Q: The target is TscT, a type II toxin-antitoxin system toxin from Bacilli, or possibly one domain of it: MNWETKSLIEDIDIIKRKINDAVTTFDWFDDAYFKRDSDSKLTKDEIMSHGYKYHEHRRYITQHIDLLNMYLKELDTVLIDIVNASLQADQSESNA

The starting design is a 72-residue minibinder: SPELRELVIVAFELLAAVKSFRDAVKGFGDPQMEEIVDAMEDDIDEMIRILAKQDPDIADLARELREELDRQ

Here is the predicted structure of the unmutated complex.
């Protein structure tokens, strides 16, 4: 039980960290995409069209990144709860 | 175990968010970004598989949540 629970938590945590690394990469893309000064020459109409869609896309991307980070934190909380419950059970069994 | 049920529920919430994020990412047309989203989805599916193996009740929950997600 205790060893199997520890192995499970470690396997889940490894996967969670891979997902977190991917989300962090998207934070970097978000910063690059929405703060980049364009060197490309655009028409005035293209600049106005991109400017309108720019804020819509930025808000949508940022909202999703925030949501992903929120669920990653929730996952960490549940993993910590499992660890704490397992440690308390072991201490109770070994207590003289 | 209530904690294992909670893990599965959060994993499916994360999966749904990643699938929705894929739609946002498609607008950029960057194959590397789409590949990263695909890898995240595969990773979350692996997490769900690991959790479903722990207990038949957890496997039943994962199946129900998968069916719900597919209906969206």
């Amino acid at each position: 039980m205790n060893w199997e629970t520890k192995s499970l938590i470690e396997d889940i945590d490894i996967i969670k960290r891979k997902i977190n690394d991917a989300v962090t990469t998207f934070d970097w893309f978000d910063d690059a995409y929405f703060k980049r000064d364009s060197d490309s020459k655009l028409t005035k109409d293209e600049i106005m069209s991109h400017g309108y869609k720019y804020h819509e896309h930025r808000r949508y991307i940022t909202q999703h990144i925030d949501l992903l980070n929120m669920y990653l934190k929730e996952l960490d909380t549940v993993l910590i709860d499992i660890v704490n419950a397992s440690l308390q059970a072991d201490q109770s069994e070994s207590n003289a | 175990s209530p904690e294992l049920r909670e893990l599965v529920i959060v994993a499916f919430e994360l999966l749904a968010a990643v699938k929705s994020f894929r739609d946002a990412v498609k607008g950029f047309g960057d194959p590397q970004m789409e590949e990263i989203v695909d890898a995240m989805e595969d990773d979350i599916d692996e997490m769900i598989r690991i959790l479903a193996k722990q207990d038949p009740d957890i496997a039943d929950l994962a199946r129900e949540l998968r069916e719900e997600l597919d209906r969206q």

How does it sit on the target?

A: Two binder helices lie against a helical, largely hydrophobic surface. The first runs from target I82 past Y71 and H64 to F34, and the second returns across target F26, I19 and I12. All structures and binding changes here are computed predictions, not laboratory measurements.

Q: With E6I, L7R and F21Y in the binder, is binding tightened or loosened?

A: Greatly loosened, by the look of the prediction, and the mutant has no reliable placement. E6 lies against target V78, L7 against V78, L79 and I82, and F21 among F26, I61, H64, I65 and L68. Arginine's charge plausibly clashes with L7's oily surroundings, but the replacements cannot be judged separately. The starting design remains the parent sequence, the one each mutant is built from and compared with.

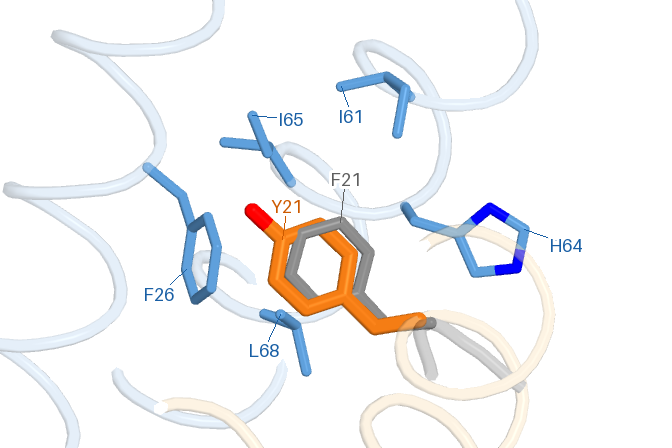
F21Y overlaid on the earlier pose near target F26, I61, H64, I65 and L68, with the old side chain gray, the new one orange and target residues blue. Each close-up shows one of several predicted models, with close polar atoms joined by dashes; the discussion ignores those that don't recur across predictions.

Q: Could M40R boost the binder's affinity?

A: No, it is predicted to reduce binding sharply, leaving no dependable pose. M40, on the second helix, rests against target I19, A22 and F26. Burying a charge among those nonpolar side chains is probably costly. The parent sequence stays.

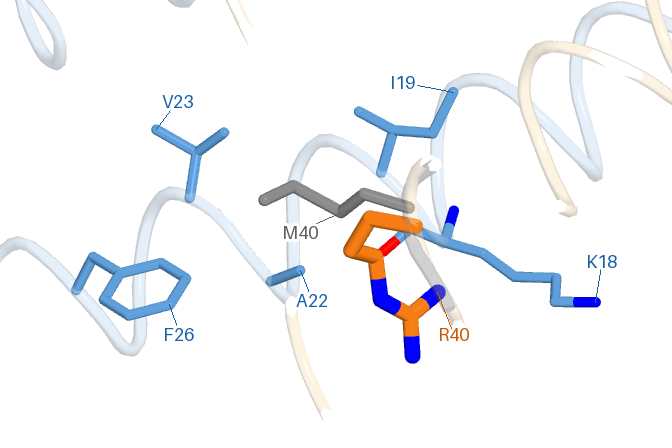
M40R overlaid on the earlier pose beside target K18, I19, A22, V23 and F26.

Q: Gain, loss or no change from V18F, V25L and E46F?

A: No real change is predicted, although the binder sits differently. Position 18 goes from grazing target L68 to meeting I19, position 25 settles more fully against F26, and position 46 moves from I15 to L79. The extra hydrophobic bulk comes with another arrangement but no advantage, and is not kept.

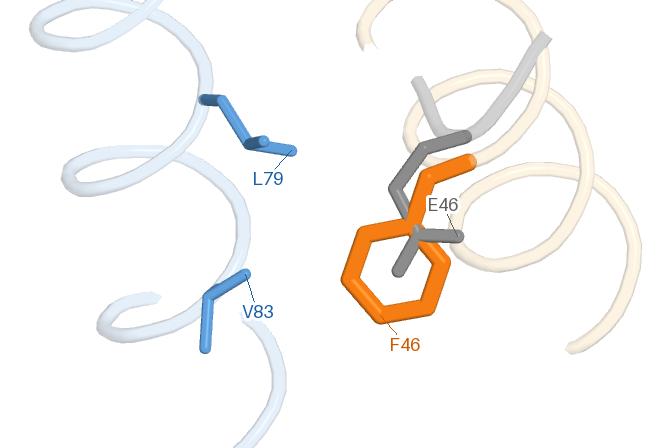
E46F near target L79 and V83, with the old binder overlaid on the new pose.

Q: Could S20E weaken the interaction with the target?

A: Unlikely; the prediction stays similar. S20, on the first helix, hydrogen-bonds to target H64, whereas glutamate only brushes it. That bond therefore seems dispensable. The parent sequence keeps serine.

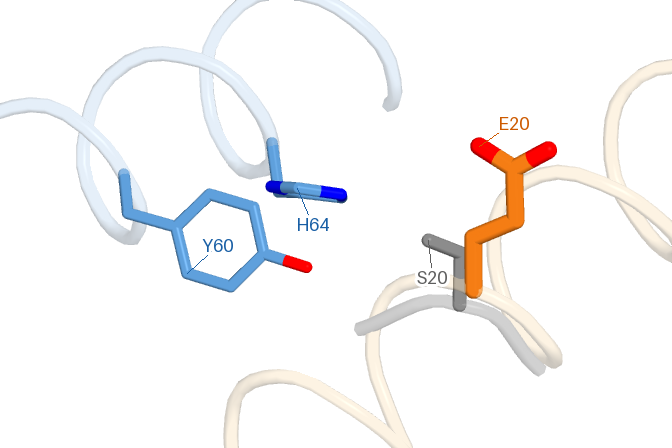
S20E beside target Y60 and H64.

Q: Are E3V, E13D and I44P together harmful or helpful to the complex?

A: Very harmful, according to the model, which cannot place the mutant with any certainty. In the parent sequence, E3 touches target I82, E13 lies on Y71 near E74, and I44 meets I19. Proline inside the second helix is the natural suspect because it disrupts backbone hydrogen bonding, but that is an inference. None is kept.

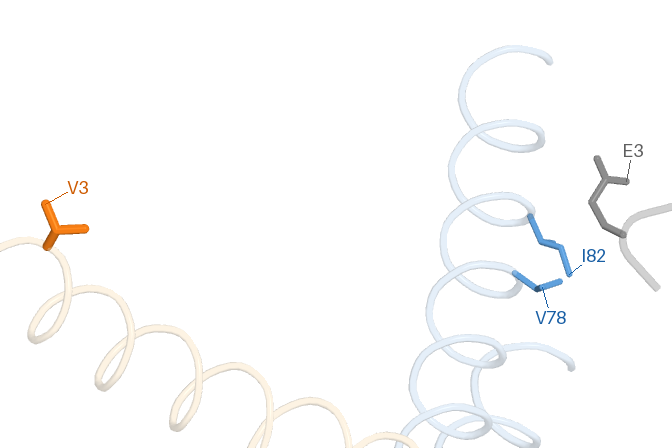
E3V overlaid on the earlier pose near target V78 and I82.

Q: Identify the impact of M40I, E46M and M47W on binding strength.

A: Predicted strength falls steeply, and no trustworthy pose emerges. These second-helix positions cover target I19, A22 and F26 (from M40), I15 (from E46), and I12, I15, K16 and L75 (from M47). Branched isoleucine or bulky tryptophan may fit poorly where flexible methionine sits. The set is dropped.

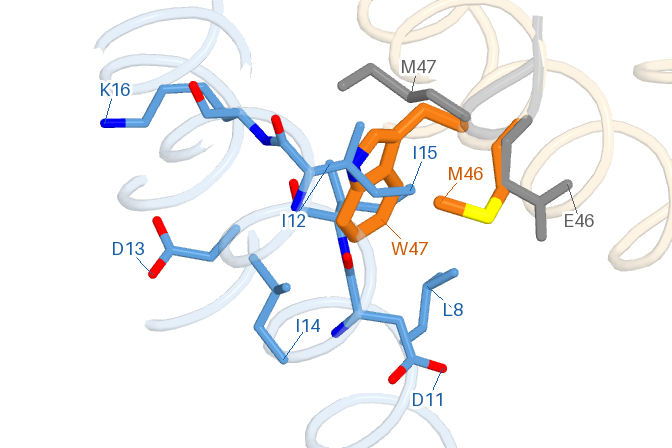
M47W and E46M overlaid on the earlier pose near target L8, I12, I15 and K16.

Q: With V18I, F21V and E46D, is binding tightened or loosened?

A: Much loosened, going by the prediction. Position 18 still only skims target L68. Valine at 21 keeps F26, H64 and L68 but no longer reaches I61 or I65, and the shorter aspartate at 46 nearly loses I15. Thinner coverage may contribute, as may valine's weak preference for helices, but no single cause is isolated. The parent sequence stands.

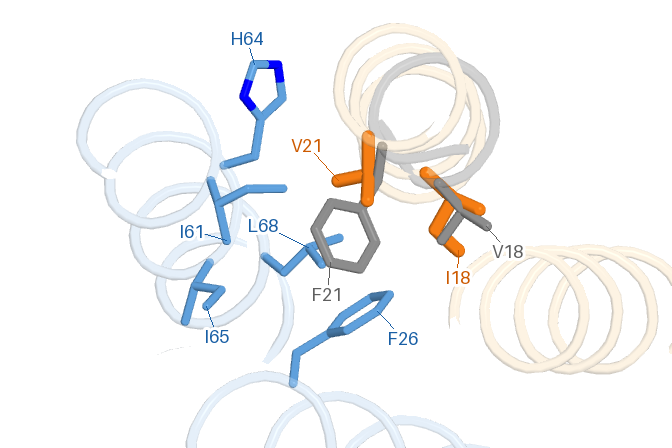
F21V and V18I with target F26, I61, H64, I65 and L68.

Q: Could E13K boost affinity for the target?

A: Yes, it is predicted to boost binding. E13 lies on target Y71 with its negative charge close to E74. Lysine keeps the Y71 contact and forms a salt bridge with E74. Neighboring contacts shift too, with binder L14 trading target I19 and L68 for L72, but turning repulsion into attraction is the simplest explanation. This mutant becomes the parent sequence.

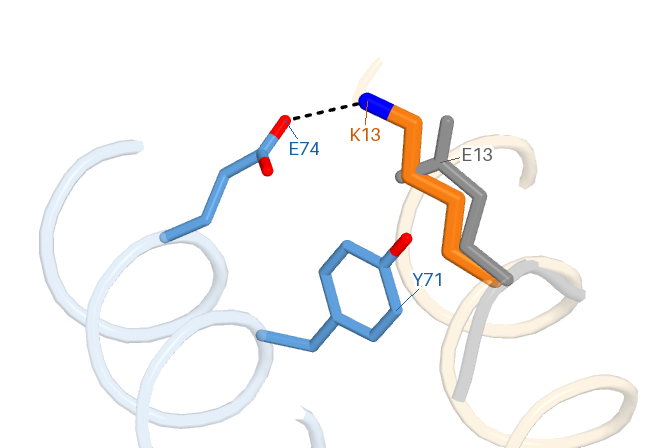
E13K beside target Y71 and E74.

Q: Gain, loss or no change from A17S, F21K and D43E?

A: A large predicted loss, with the binder repositioned. Position 17 leaves target L67 and Y71 to hydrogen-bond with D76, position 21 leaves the F26 and H64 region for L79, and position 43 swaps its K18 salt bridge for a hydrogen bond to N20. Adding a hydroxyl and a charge to the first helix's nonpolar face may disfavor the original fit. These are discarded.

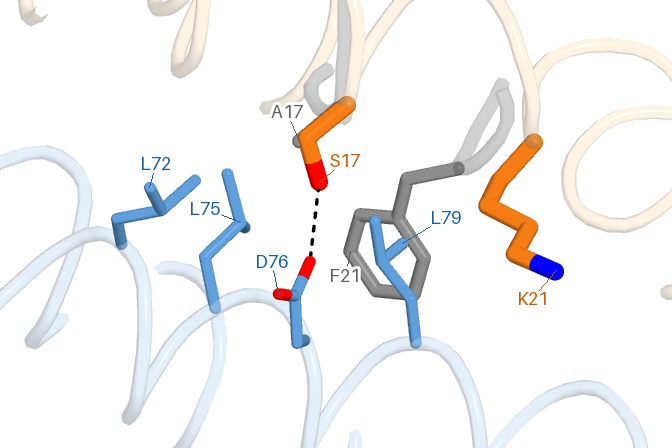
F21K and A17S near target L72, L75, D76 and L79, with the old binder overlaid on the new pose.

Q: Could I36V weaken the interaction?

A: Unlikely; it is expected to stay similar. I36, on the second helix, touches target A22, T25, F26 and F29. The smaller valine retains A22 and F26, which apparently suffices. The parent sequence is unchanged.

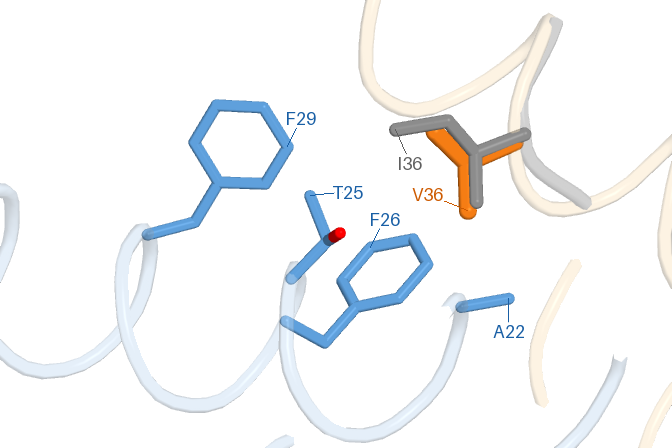
I36V with target A22, T25, F26 and F29.

Q: Is F21L harmful or helpful to the complex?

A: Neither; the prediction is roughly neutral. Leucine holds on to target F26 and H64 while giving up I61 and L68. Meanwhile, binder M40 picks up target L68 and binder F28 reaches H57, perhaps compensating. An aromatic ring seems unnecessary at 21, though the parent sequence retains it.

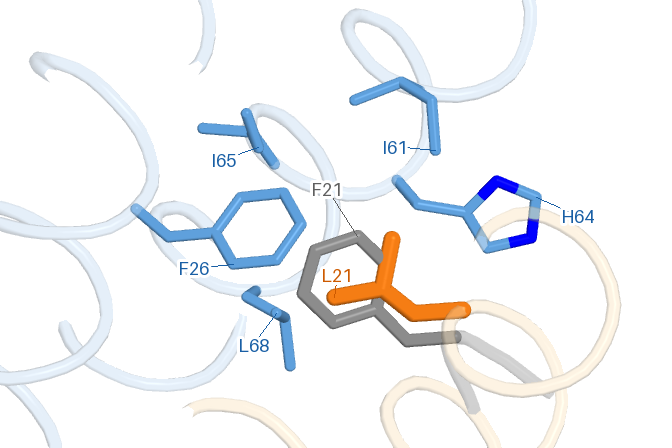
F21L with target F26, I61, H64, I65 and L68.

Q: Identify the impact of A17V, F21Q and A24L on binding strength.

A: Predicted strength increases. Valine at 17 adds target H64 and L68 to alanine's L67 and Y71, and leucine at 24 extends from Y60 to I61. Glutamine at 21 keeps only F26 and H64, so its enlarged neighbors cover the I61 and L68 it vacates. Better filling along the first helix is a plausible reason, though the credit belongs to the set. All three enter the parent sequence.

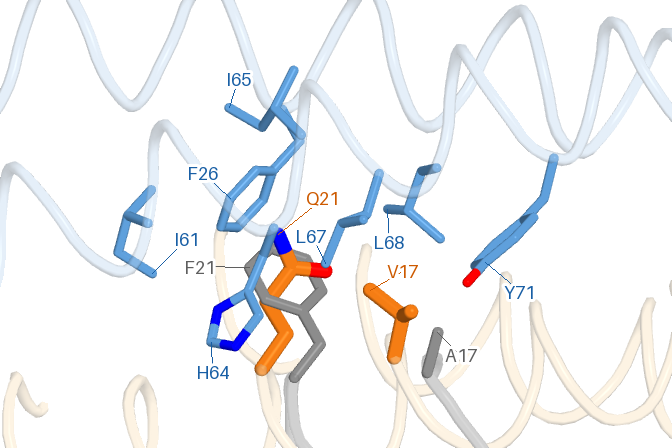
F21Q and A17V with target F26, I61, H64, I65, L67, L68 and Y71.

Q: With L7A, D43S and I50M, is binding tightened or loosened?

A: Loosened, by the look of the model. L7 nestles among target L75, V78, L79 and I82, while alanine scarcely reaches V78. Serine at 43 keeps I19 but loses the K18 salt bridge, and position 50 shifts from I12 to D11 and I15. Emptying the hydrophobic patch around position 7 is a likely cost, though not tested alone. The parent sequence stays.

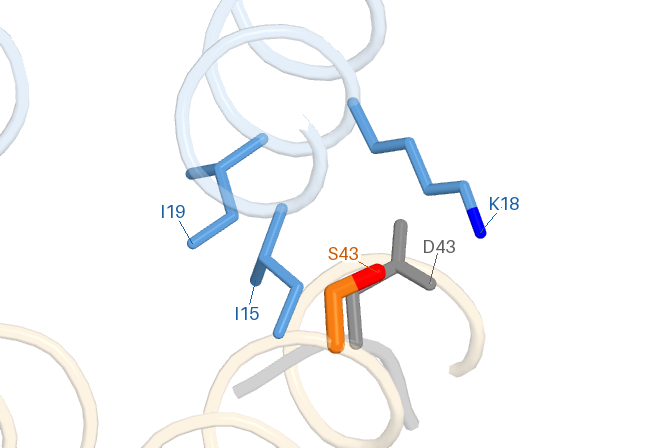
D43S beside target I15, K18 and I19.

Q: Could S20M, F28Y and Q32I boost affinity?

A: No, they are predicted to reduce it. Methionine at 20 cannot make serine's hydrogen bond to target H64. Tyrosine at 28 gains a hydrogen bond to H57 but loses Y33 and I61, while position 32 stays against F29. Since S20E loses the H64 bond without penalty, the reduced nonpolar contact at 28 may matter more. None is carried forward.

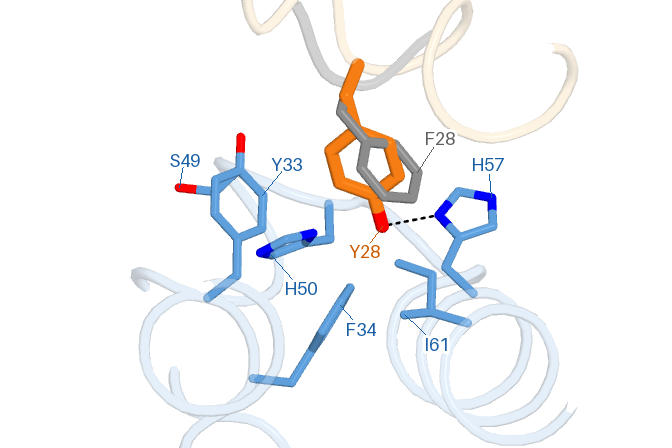
F28Y with target Y33, F34, H50, H57 and I61.

Q: Gain, loss or no change from L7F?

A: A large loss is predicted. Phenylalanine keeps leucine's contacts with target L75, V78, L79 and I82 and even adds I12. Elsewhere, however, binder K13 loses its salt bridge to target E74, and binder I36 loses F26. The ring may be too big for the site and nudge the helices out of position. Leucine stays.

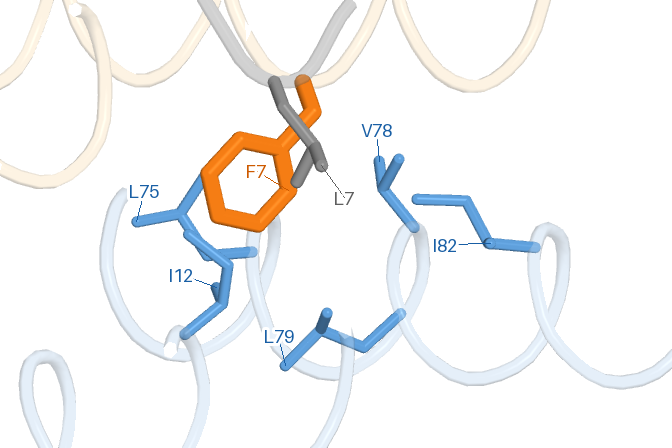
L7F among target I12, L75, V78, L79 and I82.

Q: Could L7W, V17L and S20A weaken the interaction?

A: Yes, the model suggests they weaken it severely, and it finds no convincing pose. In the parent sequence, L7 fills the patch by target L79, V17 fits among H64, L67, L68 and Y71, and S20 bonds to H64. Tryptophan crowding position 7 would agree with L7F, although the other replacements may contribute. The set is dropped.

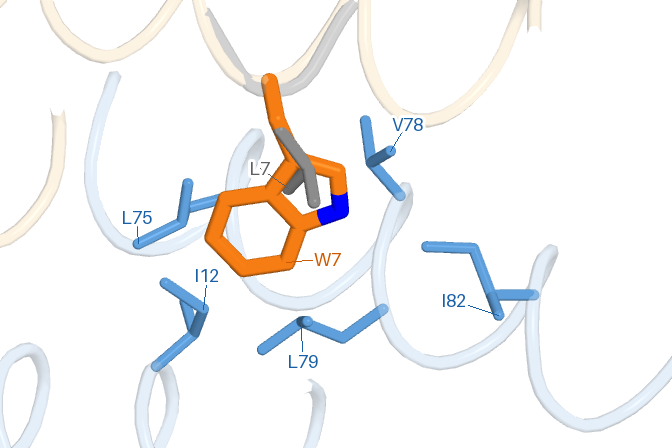
L7W overlaid on the earlier pose among target I12, L75, V78, L79 and I82.

Q: Is K13E harmful or helpful to the complex?

A: Harmful, as modelled. The contact with target Y71 survives, but the salt bridge to E74 gives way to neighboring negative charges. This reversal supports charge as the reason lysine is preferred, and K13 remains.

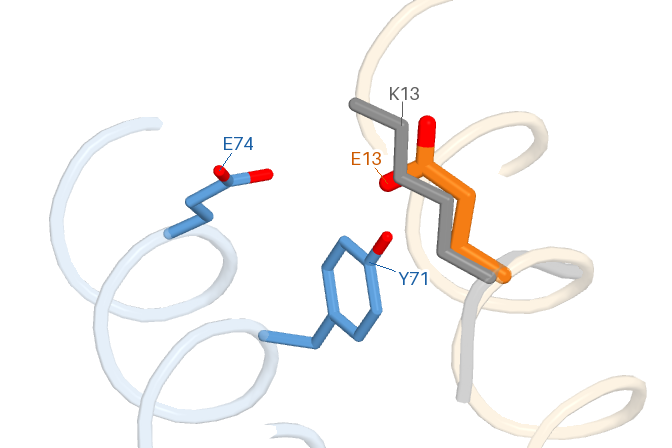
K13E beside target Y71 and E74.

Q: Identify the impact of Q21L, I36V and D43Y on binding strength.

A: Computed strength increases. Leucine at 21 meets target F26 and H64 as glutamine does, and valine at 36 keeps A22, T25, F26 and F29. Tyrosine at 43 gives up the salt bridge but still lies against K18 and I19, and binder M40 regains target F26. More nonpolar surface at 21 and 43 may help, but the contacts change too little to settle the cause. All three are kept.

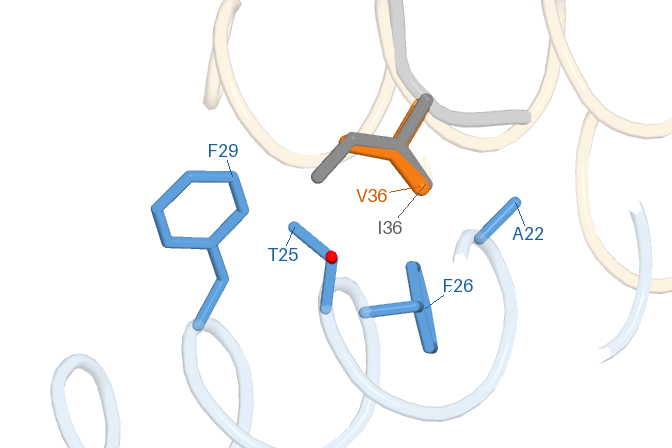
I36V with target A22, T25, F26 and F29.

Q: Which design comes out best overall?

A: That last mutant, carrying E13K, A17V, F21L, A24L, I36V and D43Y relative to the start. It is predicted to bind far better than the starting design, with a confidently modelled interface.

Its sequence is: SPELRELVIVAFKLLAVVKSLRDLVKGFGDPQMEEVVDAMEDYIDEMIRILAKQDPDIADLARELREELDRQ

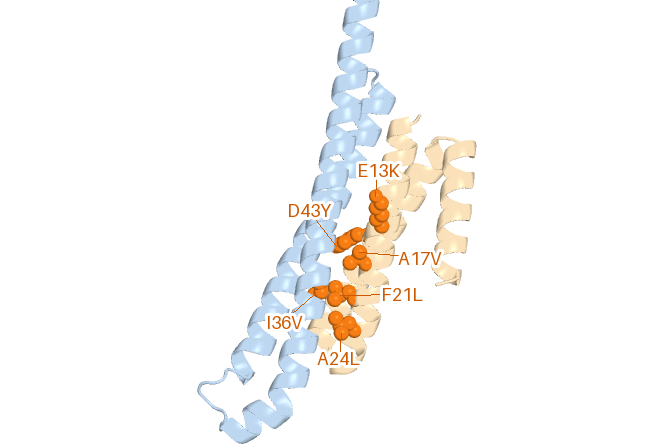
The whole final complex, with the target pale blue, the binder pale orange and side chains that differ from the start as orange spheres.

Q: What does this target want from a binder?

A: The predictions favor two helices presenting well-fitted hydrophobic side chains, plus a positive charge at binder position 13 facing target E74. On the first helix, they favor leucine at 7 against target L75, V78, L79 and I82, and, as a group, valine at 17, leucine at 24 and phenylalanine at 28 along the target stretch from Y71 to H57. Position 21 accepts phenylalanine or leucine, or glutamine alongside those larger neighbors.

On the second helix, the favored designs keep M40 near target A22 and F26, M47 near I12 and I15, and isoleucine or valine at 36. The hydrogen bond from binder 20 and the salt bridge from binder 43 both appear optional.

The predictions argue against an aromatic ring at 7, glutamate at 13 and arginine at 40. Less certainly, since these come with other replacements, they disfavor alanine or arginine at 7, lysine at 21, tryptophan at 47 and proline within a helix.